The target is dihydroneopterin aldolase from Deinococcus.

Target sequence: MTSRVVLEGLEFHARHGVYDTEAVLGARFVVDAELHYDFAGLPDDLARAVNYAAVYDAIRDEVTGRRHNLIEVLTDRIARRLLCDQPTLERVVVRVHKPFAPLPGVFRDVYAELELRQDTARA

Starting binder: GIKISDNLEIDIKVRRLKDGSFEITVIAKYLVKGKWQKAPAEQHVYKEEDVEKVIERRVEQFTSSVEYLVKNQ

The predicted pose of the binder on its target:
Amino acid sequence: MTSRVVLEGLEFHARHGVYDTEAVLGARFVVDAELHYDFAGLPDDLARAVNYAAVYDAIRDEVTGRRHNLIEVLTDRIARRLLCDQPTLERVVVRVHKPFAPLPGVFRDVYAELELRQDTARA
Amino acid sequence: GIKISDNLEIDIKVRRLKDGSFEITVIAKYLVKGKWQKAPAEQHVYKEEDVEKVIERRVEQFTSSVEYLVKNQ
């Protein structure tokens, strides 16, 4: 079994999506990232832990950077970047939420979720 | 239109269709960089029971988006 650190509810403004209002006004996006690595028994030493401040910066850069039509693509890019930047991670679970997606219905949330393992990302 | 804030006014057109559903057209007018601008119209058809909640959600999203644009203009 492995342990995890979770960055939950990271809010950003961005223009992802295919609707004209999204391109013009943008919308709120929310990101969750589960960082899975074995930290049971680690010494109290920052050099040995995953740097979650660097994780936050990477997520912010991906979300506020290039516009994507599909949140699935953004989710995949974030997951791959985190594994690339943080080789200590065994796997990540990334969720990109689009709660104000302009769909023709009533719903609480819309999100894409991807689990990616370090060995899979390198293959 | 309905004034939401100093920087946002929302026009909502509601048309009842023959089958009892509602066609809702939402147009945001917003003030950024000293000029009033008009976002593209959003038009969808909803069941009567969903109309109130949809309007609330679209107003919330447009308000949030315009506040961000004003702060970062």

Every structure and every effect on binding described here is a computed prediction, not a measurement.

V54A/S64E, applied to the starting binder, yields a much tighter predicted binder. Both positions lie on the binder's helix. S64 has no steady contact with the target, whereas E64 rests against the target's R28 and forms a salt bridge with it. Position 54 only grazes the target's V106, as valine or alanine. The new charge pair is the likelier source of the gain, though the replacements are not tested apart. This variant becomes the parent.

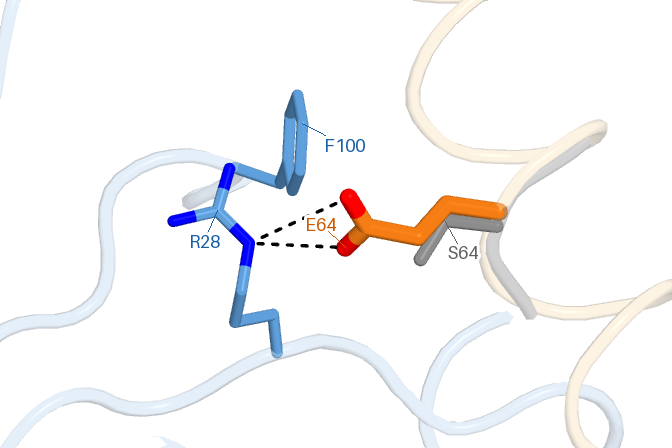
S64E beside the target's R28 and F100, with the old side chain gray, the new one orange and target residues blue. These views use one predicted model apiece and draw its polar contacts as dashes; some don't hold up in repeat predictions, and the text doesn't count them.

Given E42P/H44F, the model expects improved binding. In a binder loop, E42 gives up a hydrogen bond to the target's T21, and the proline leans on the target's Y19 instead. On the following strand, H44 touches the target's P102 and P104, while F44 also reaches Y19 and L103. A nonpolar ring plausibly suits this patch of prolines, leucine and tyrosine better than a polar one. Both replacements carry forward.

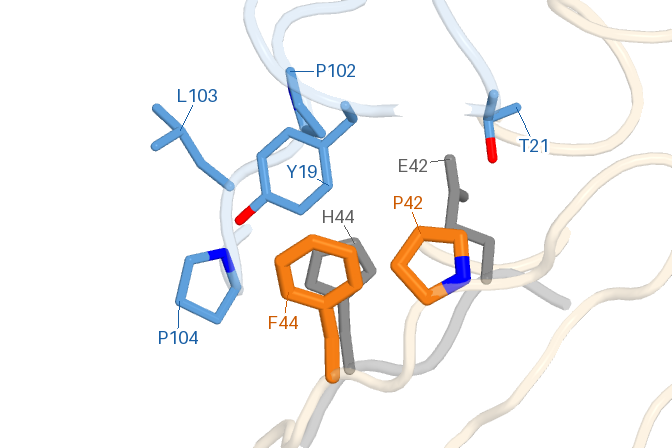
H44F and E42P with the target's Y19, T21, P102, L103 and P104.

E60S/S65G likely makes the binder looser than the parent. On the helix, S60 still touches the target's F100, as the glutamate does. The clearer change is at 65, where serine sits against the target's L25 and hydrogen bonds to the backbone of G26. Glycine loses that bond, only brushes L25 and may also make the helix less stable. The parent stays.

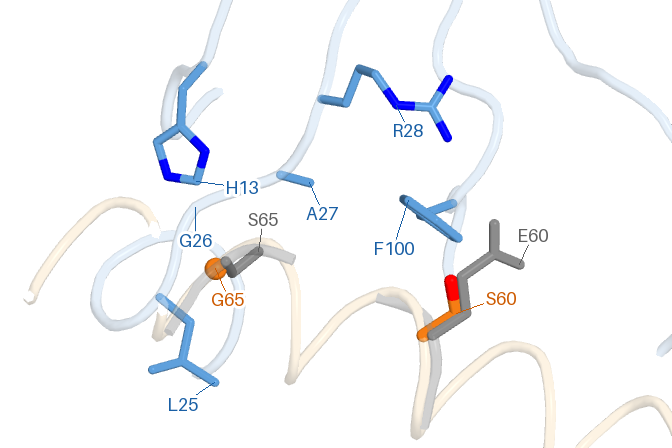
S65G and E60S with the target's H13, L25, G26 and F100.

Y30F/E64M yields a looser binder in the prediction. F30, on a binder strand, keeps the tyrosine's contacts with the target's V24 and L25. M64 still lies against the target's R28 and adds F100, but an uncharged side chain cannot make the salt bridge. The extra nonpolar contact seems a poor trade for the charge pair, and the variant is dropped.

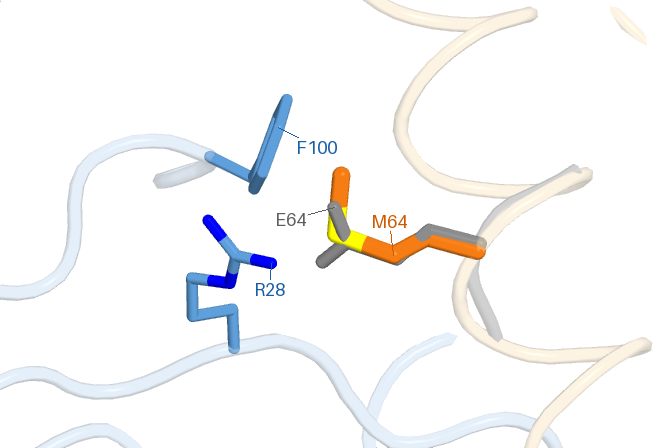
E64M near the target's R28 and F100.

With Y30L/R57S, the model expects sharply diminished binding. From the helix, R57 hydrogen bonds to the target backbone at P99, F107 and R108 and lies against F100. Serine is too short to span that loop and keeps only a glancing touch on F100. L30, meanwhile, holds the target's L25 but loses V24. Both changes strip away contacts, with the arginine's bonds probably the greater loss. Neither is kept.

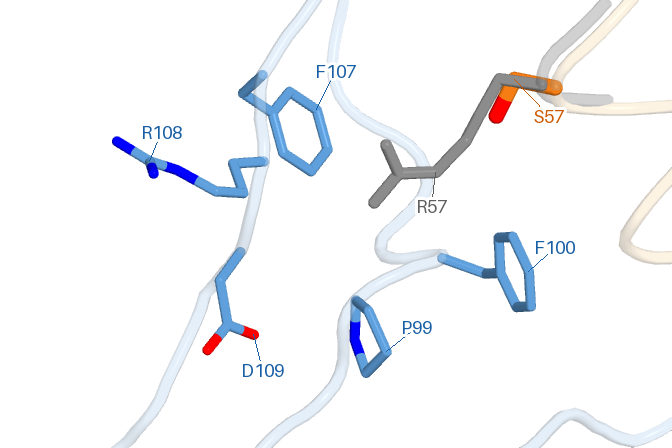
R57S with the target's P99, F100, F107 and R108.

Y46R/Y68R likely makes the binder far looser than the parent. On a binder strand, Y46 covers the target's P104 and G105 and hydrogen bonds to the backbone of L103. R46 stays on P104, adding a backbone-to-backbone bond there, but loses the other contacts. On the helix, R68 touches the target's H13 just as the tyrosine does. Flexible, charged chains may be poor substitutes for flat rings here, and the binder's P40 and P42 also lose contacts. The parent is unchanged.

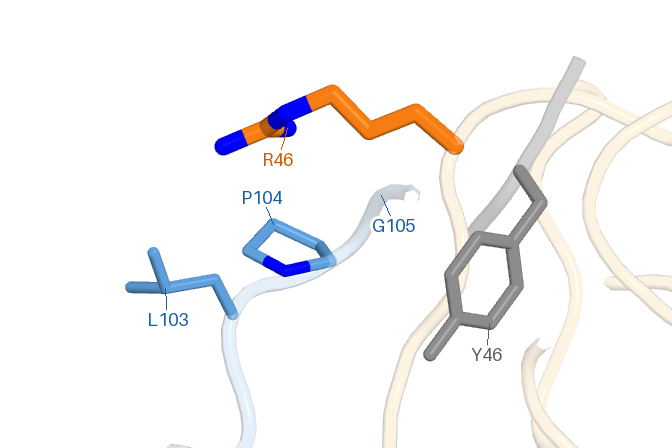
Y46R against the target's L103, P104 and G105.

P40L/E64R yields a much looser predicted binder, and the model cannot place it on the target with confidence. In the parent, the binder's strand residue P40 touches the target's D20 and V24, and its backbone bonds to T21. Arginine at 64 would put a positive charge where glutamate pairs with the target's R28. Repulsion is a reasonable guess, but there are no reliable new contacts to check it against. The variant is set aside.

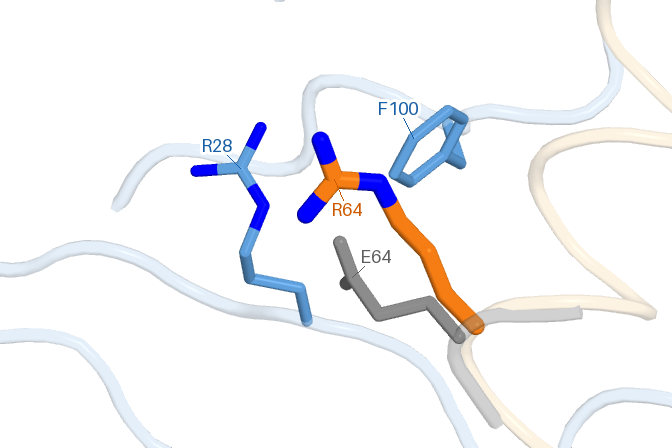
E64R with the target's R28 and F100.

Given D50N/S65P, predicted binding falls steeply. Near the start of the helix, N50 touches the target's V106 as the aspartate does. P65 stays on the target's L25 but has no hydroxyl to bond with G26. Proline also tends to bend a helix, which might explain why the binder's R57 and Q61 lose contacts too. The parent stands.

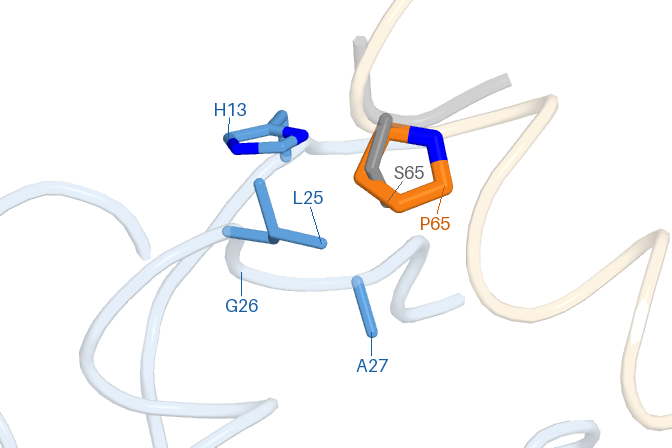
S65P with the target's H13, L25, G26 and A27.

R58Y/Q61Y likely leaves the binder neither tighter nor looser. On the helix, R58 hydrogen bonds to the backbone of the target's F100, while Y58 finds no lasting partner. Y61 keeps the glutamine's contact with F100, adds the target's A27 and bonds to the backbone at T21 and G26. A gain at one position may offset a loss at the other. With no net advantage, the parent is retained.

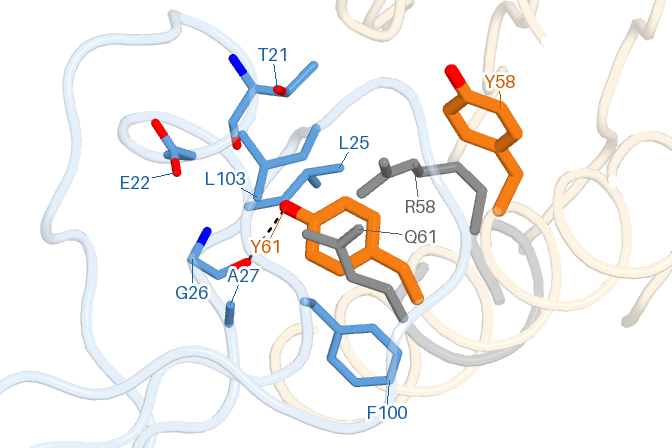
Q61Y and R58Y with the target's T21, G26, A27 and F100.

P42E/S65A yields a looser binder in the model. Restoring glutamate to the binder's loop recovers the hydrogen bond to the target's T21 but gives up Y19. A65 still touches the target's L25, yet cannot bond to G26. Alanine is comfortable in a helix, so any cost at 65 more likely comes from the missing hydroxyl, although the loop change may contribute as well. Neither replacement is adopted.

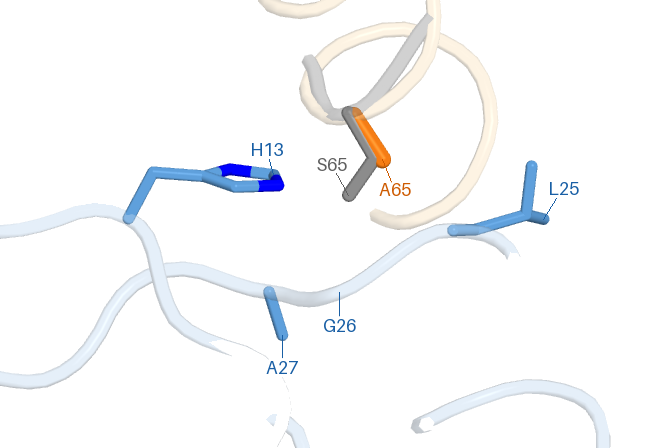
S65A with the target's H13, L25, G26 and A27.

Given A39V/Q43K, the model expects improved binding. On a binder strand, A39 touches only the target's L25, and the larger, branched valine extends to D20 and T21. Its neighbor P40 loses its hold on those same residues, while the binder's P42 picks up the target's P102. Loop position 43 makes no steady contact as glutamine or lysine. Better filling by valine is the natural reading, though an indirect effect of the lysine is possible. This variant is the new parent.

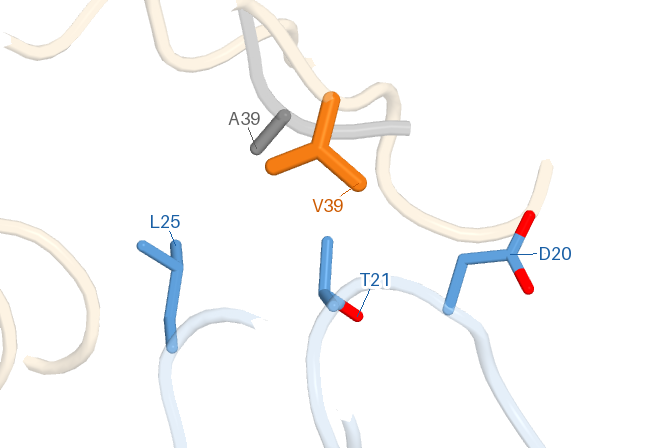
A39V with the target's D20, T21 and L25.

P42E/S65A, now on the parent carrying V39 and K43, likely makes the binder far looser. A65 again lacks the bond to the target's G26, and E42 again bonds to T21. This time, removing the proline costs contact with the target's P102 as well as Y19, and the binder's V39 and Y46 also lose contacts. That may be why the same pair costs more here. The parent stays.

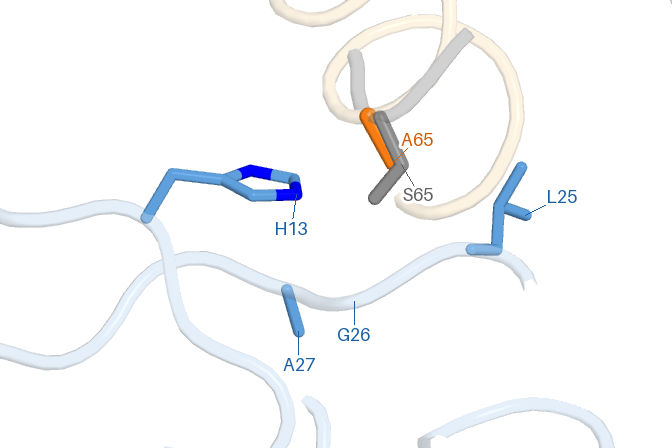
S65A in the V39/K43 background, with the target's H13, L25, G26 and A27.

P40I/F44L yields a much looser predicted binder. P40 only skims the target's T21 in this parent, and I40 has no steady contact. F44 spans the target's P102, L103 and P104, but L44 reaches only P104, suggesting that this patch needs a broad ring and not merely a greasy side chain. The binder's Y30 and V39 lose contacts too, perhaps because P40 helps shape its strand. The variant is dropped.

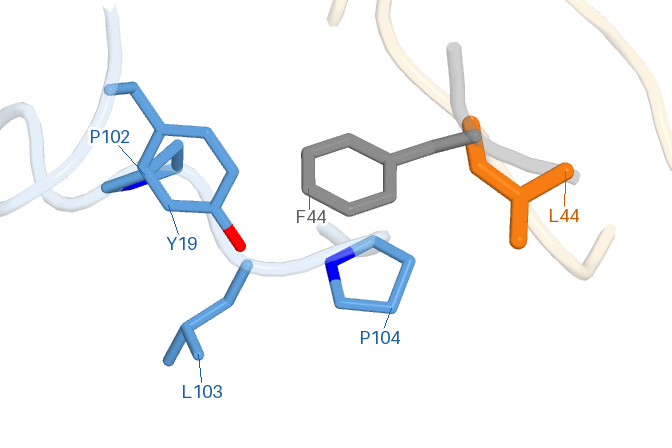
F44L with the target's Y19, P102, L103 and P104.

With E64L/Y68L, the model expects greatly diminished binding. L64 leaves the target's R28 for F100, abandoning the salt bridge, while L68 keeps the contact with the target's H13. As with methionine, a nonpolar residue at 64 appears unable to stand in for the charge, though losing the ring at 68 may add to the cost. Neither replacement is kept.

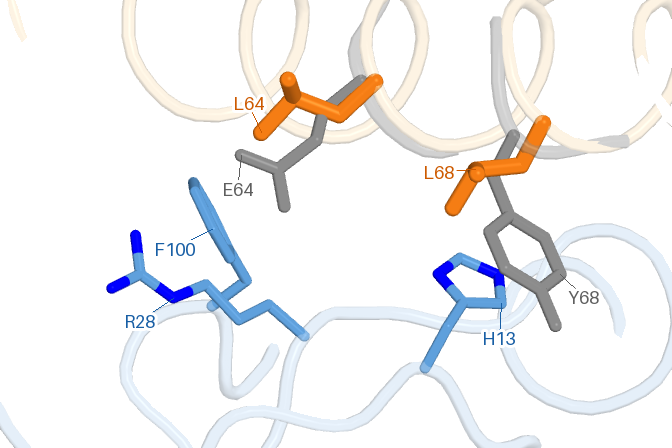
E64L and Y68L with the target's H13, R28 and F100.

R58D/Q61K likely makes the binder far looser, and no trustworthy arrangement of the complex emerges. In the parent, R58 donates a hydrogen bond to the backbone of the target's F100, and Q61 lies against A27 and F100. Aspartate cannot donate that bond, and lysine would bring a charge to a largely nonpolar spot. Since losing the bond is tolerated in R58Y/Q61Y, the new charges may matter more, but this is conjecture. The parent stands.

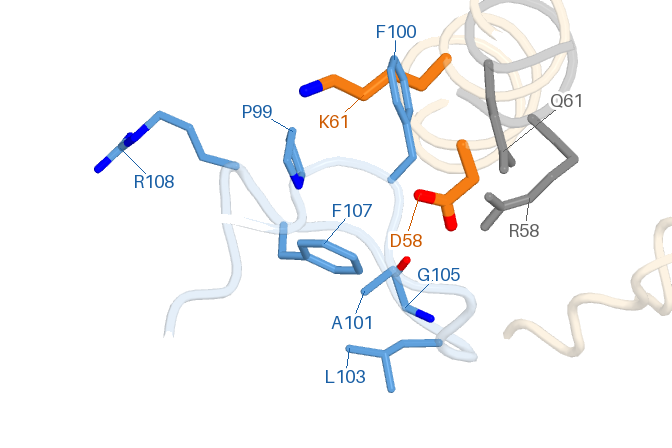
Q61K and R58D, laid onto the parent's pose, with the target's P99, F100, A101 and L103.

F44R/Y46E yields a looser binder in the prediction. Both new side chains touch the target's P104, and each bonds to its backbone, R44 at P102 and E46 at G105. Gone are the broad contact of F44 with P102 and L103 and the bond from Y46 to L103. The new polar bonds apparently do not repay the loss of the aromatic rings, so the parent is retained.

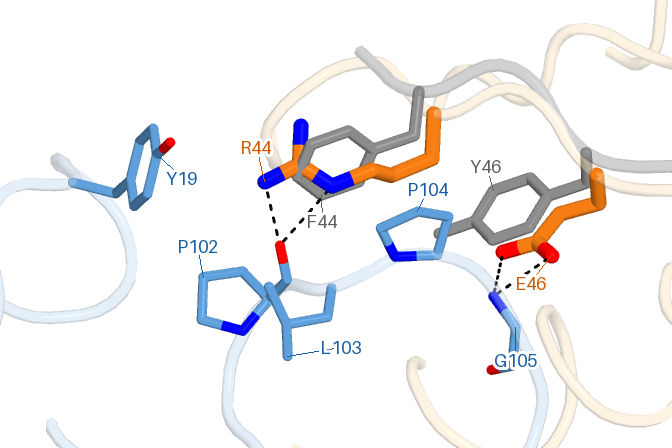
F44R and Y46E with the target's Y19, P102, L103, P104 and G105.

The best design overall carries A39V/E42P/Q43K/H44F/V54A/S64E. It is predicted to bind much more tightly than the starting binder, with a confidently modelled interface.

Final binder: GIKISDNLEIDIKVRRLKDGSFEITVIAKYLVKGKWQKVPAPKFVYKEEDVEKAIERRVEQFTESVEYLVKNQ

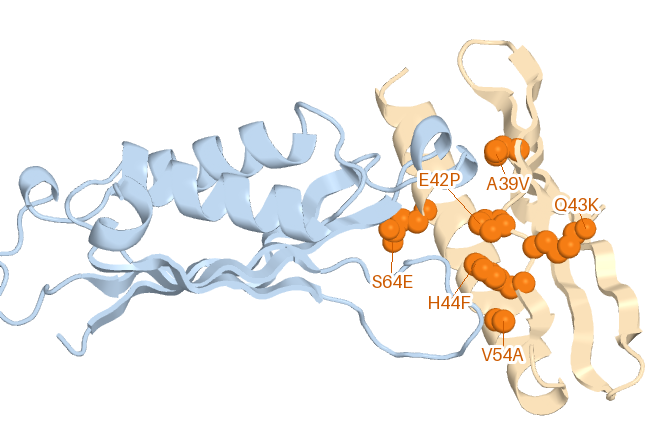
The whole final complex, with the target pale blue, the binder pale orange and side chains that differ from the start as orange spheres.

The predictions favor a binder that covers the target's loops with nonpolar surface and anchors itself with a few well-placed polar groups. Against the target's P102 to G105, they favor aromatic rings at binder positions 44 and 46, with proline at 42 reaching Y19 and P102. Around the target's L25, they favor valine at 39 and retaining tyrosine at 30, alongside the untested F62 and L69. On the helix, the preferred anchors are glutamate at 64 for the target's R28, serine at 65 for the backbone of G26, and arginine at 57 for the backbone at P99 and R108.

Because the replacements come in pairs, each preference is an inference. The predictions argue against a nonpolar or positive residue at 64, removing the hydroxyl at 65, shortening 57, and swapping the rings at 44, 46 or 68 for leucine or charged side chains. They also favor leaving P40 in place. Tyrosines at 58 and 61 are tolerated together, whereas aspartate and lysine there are best avoided.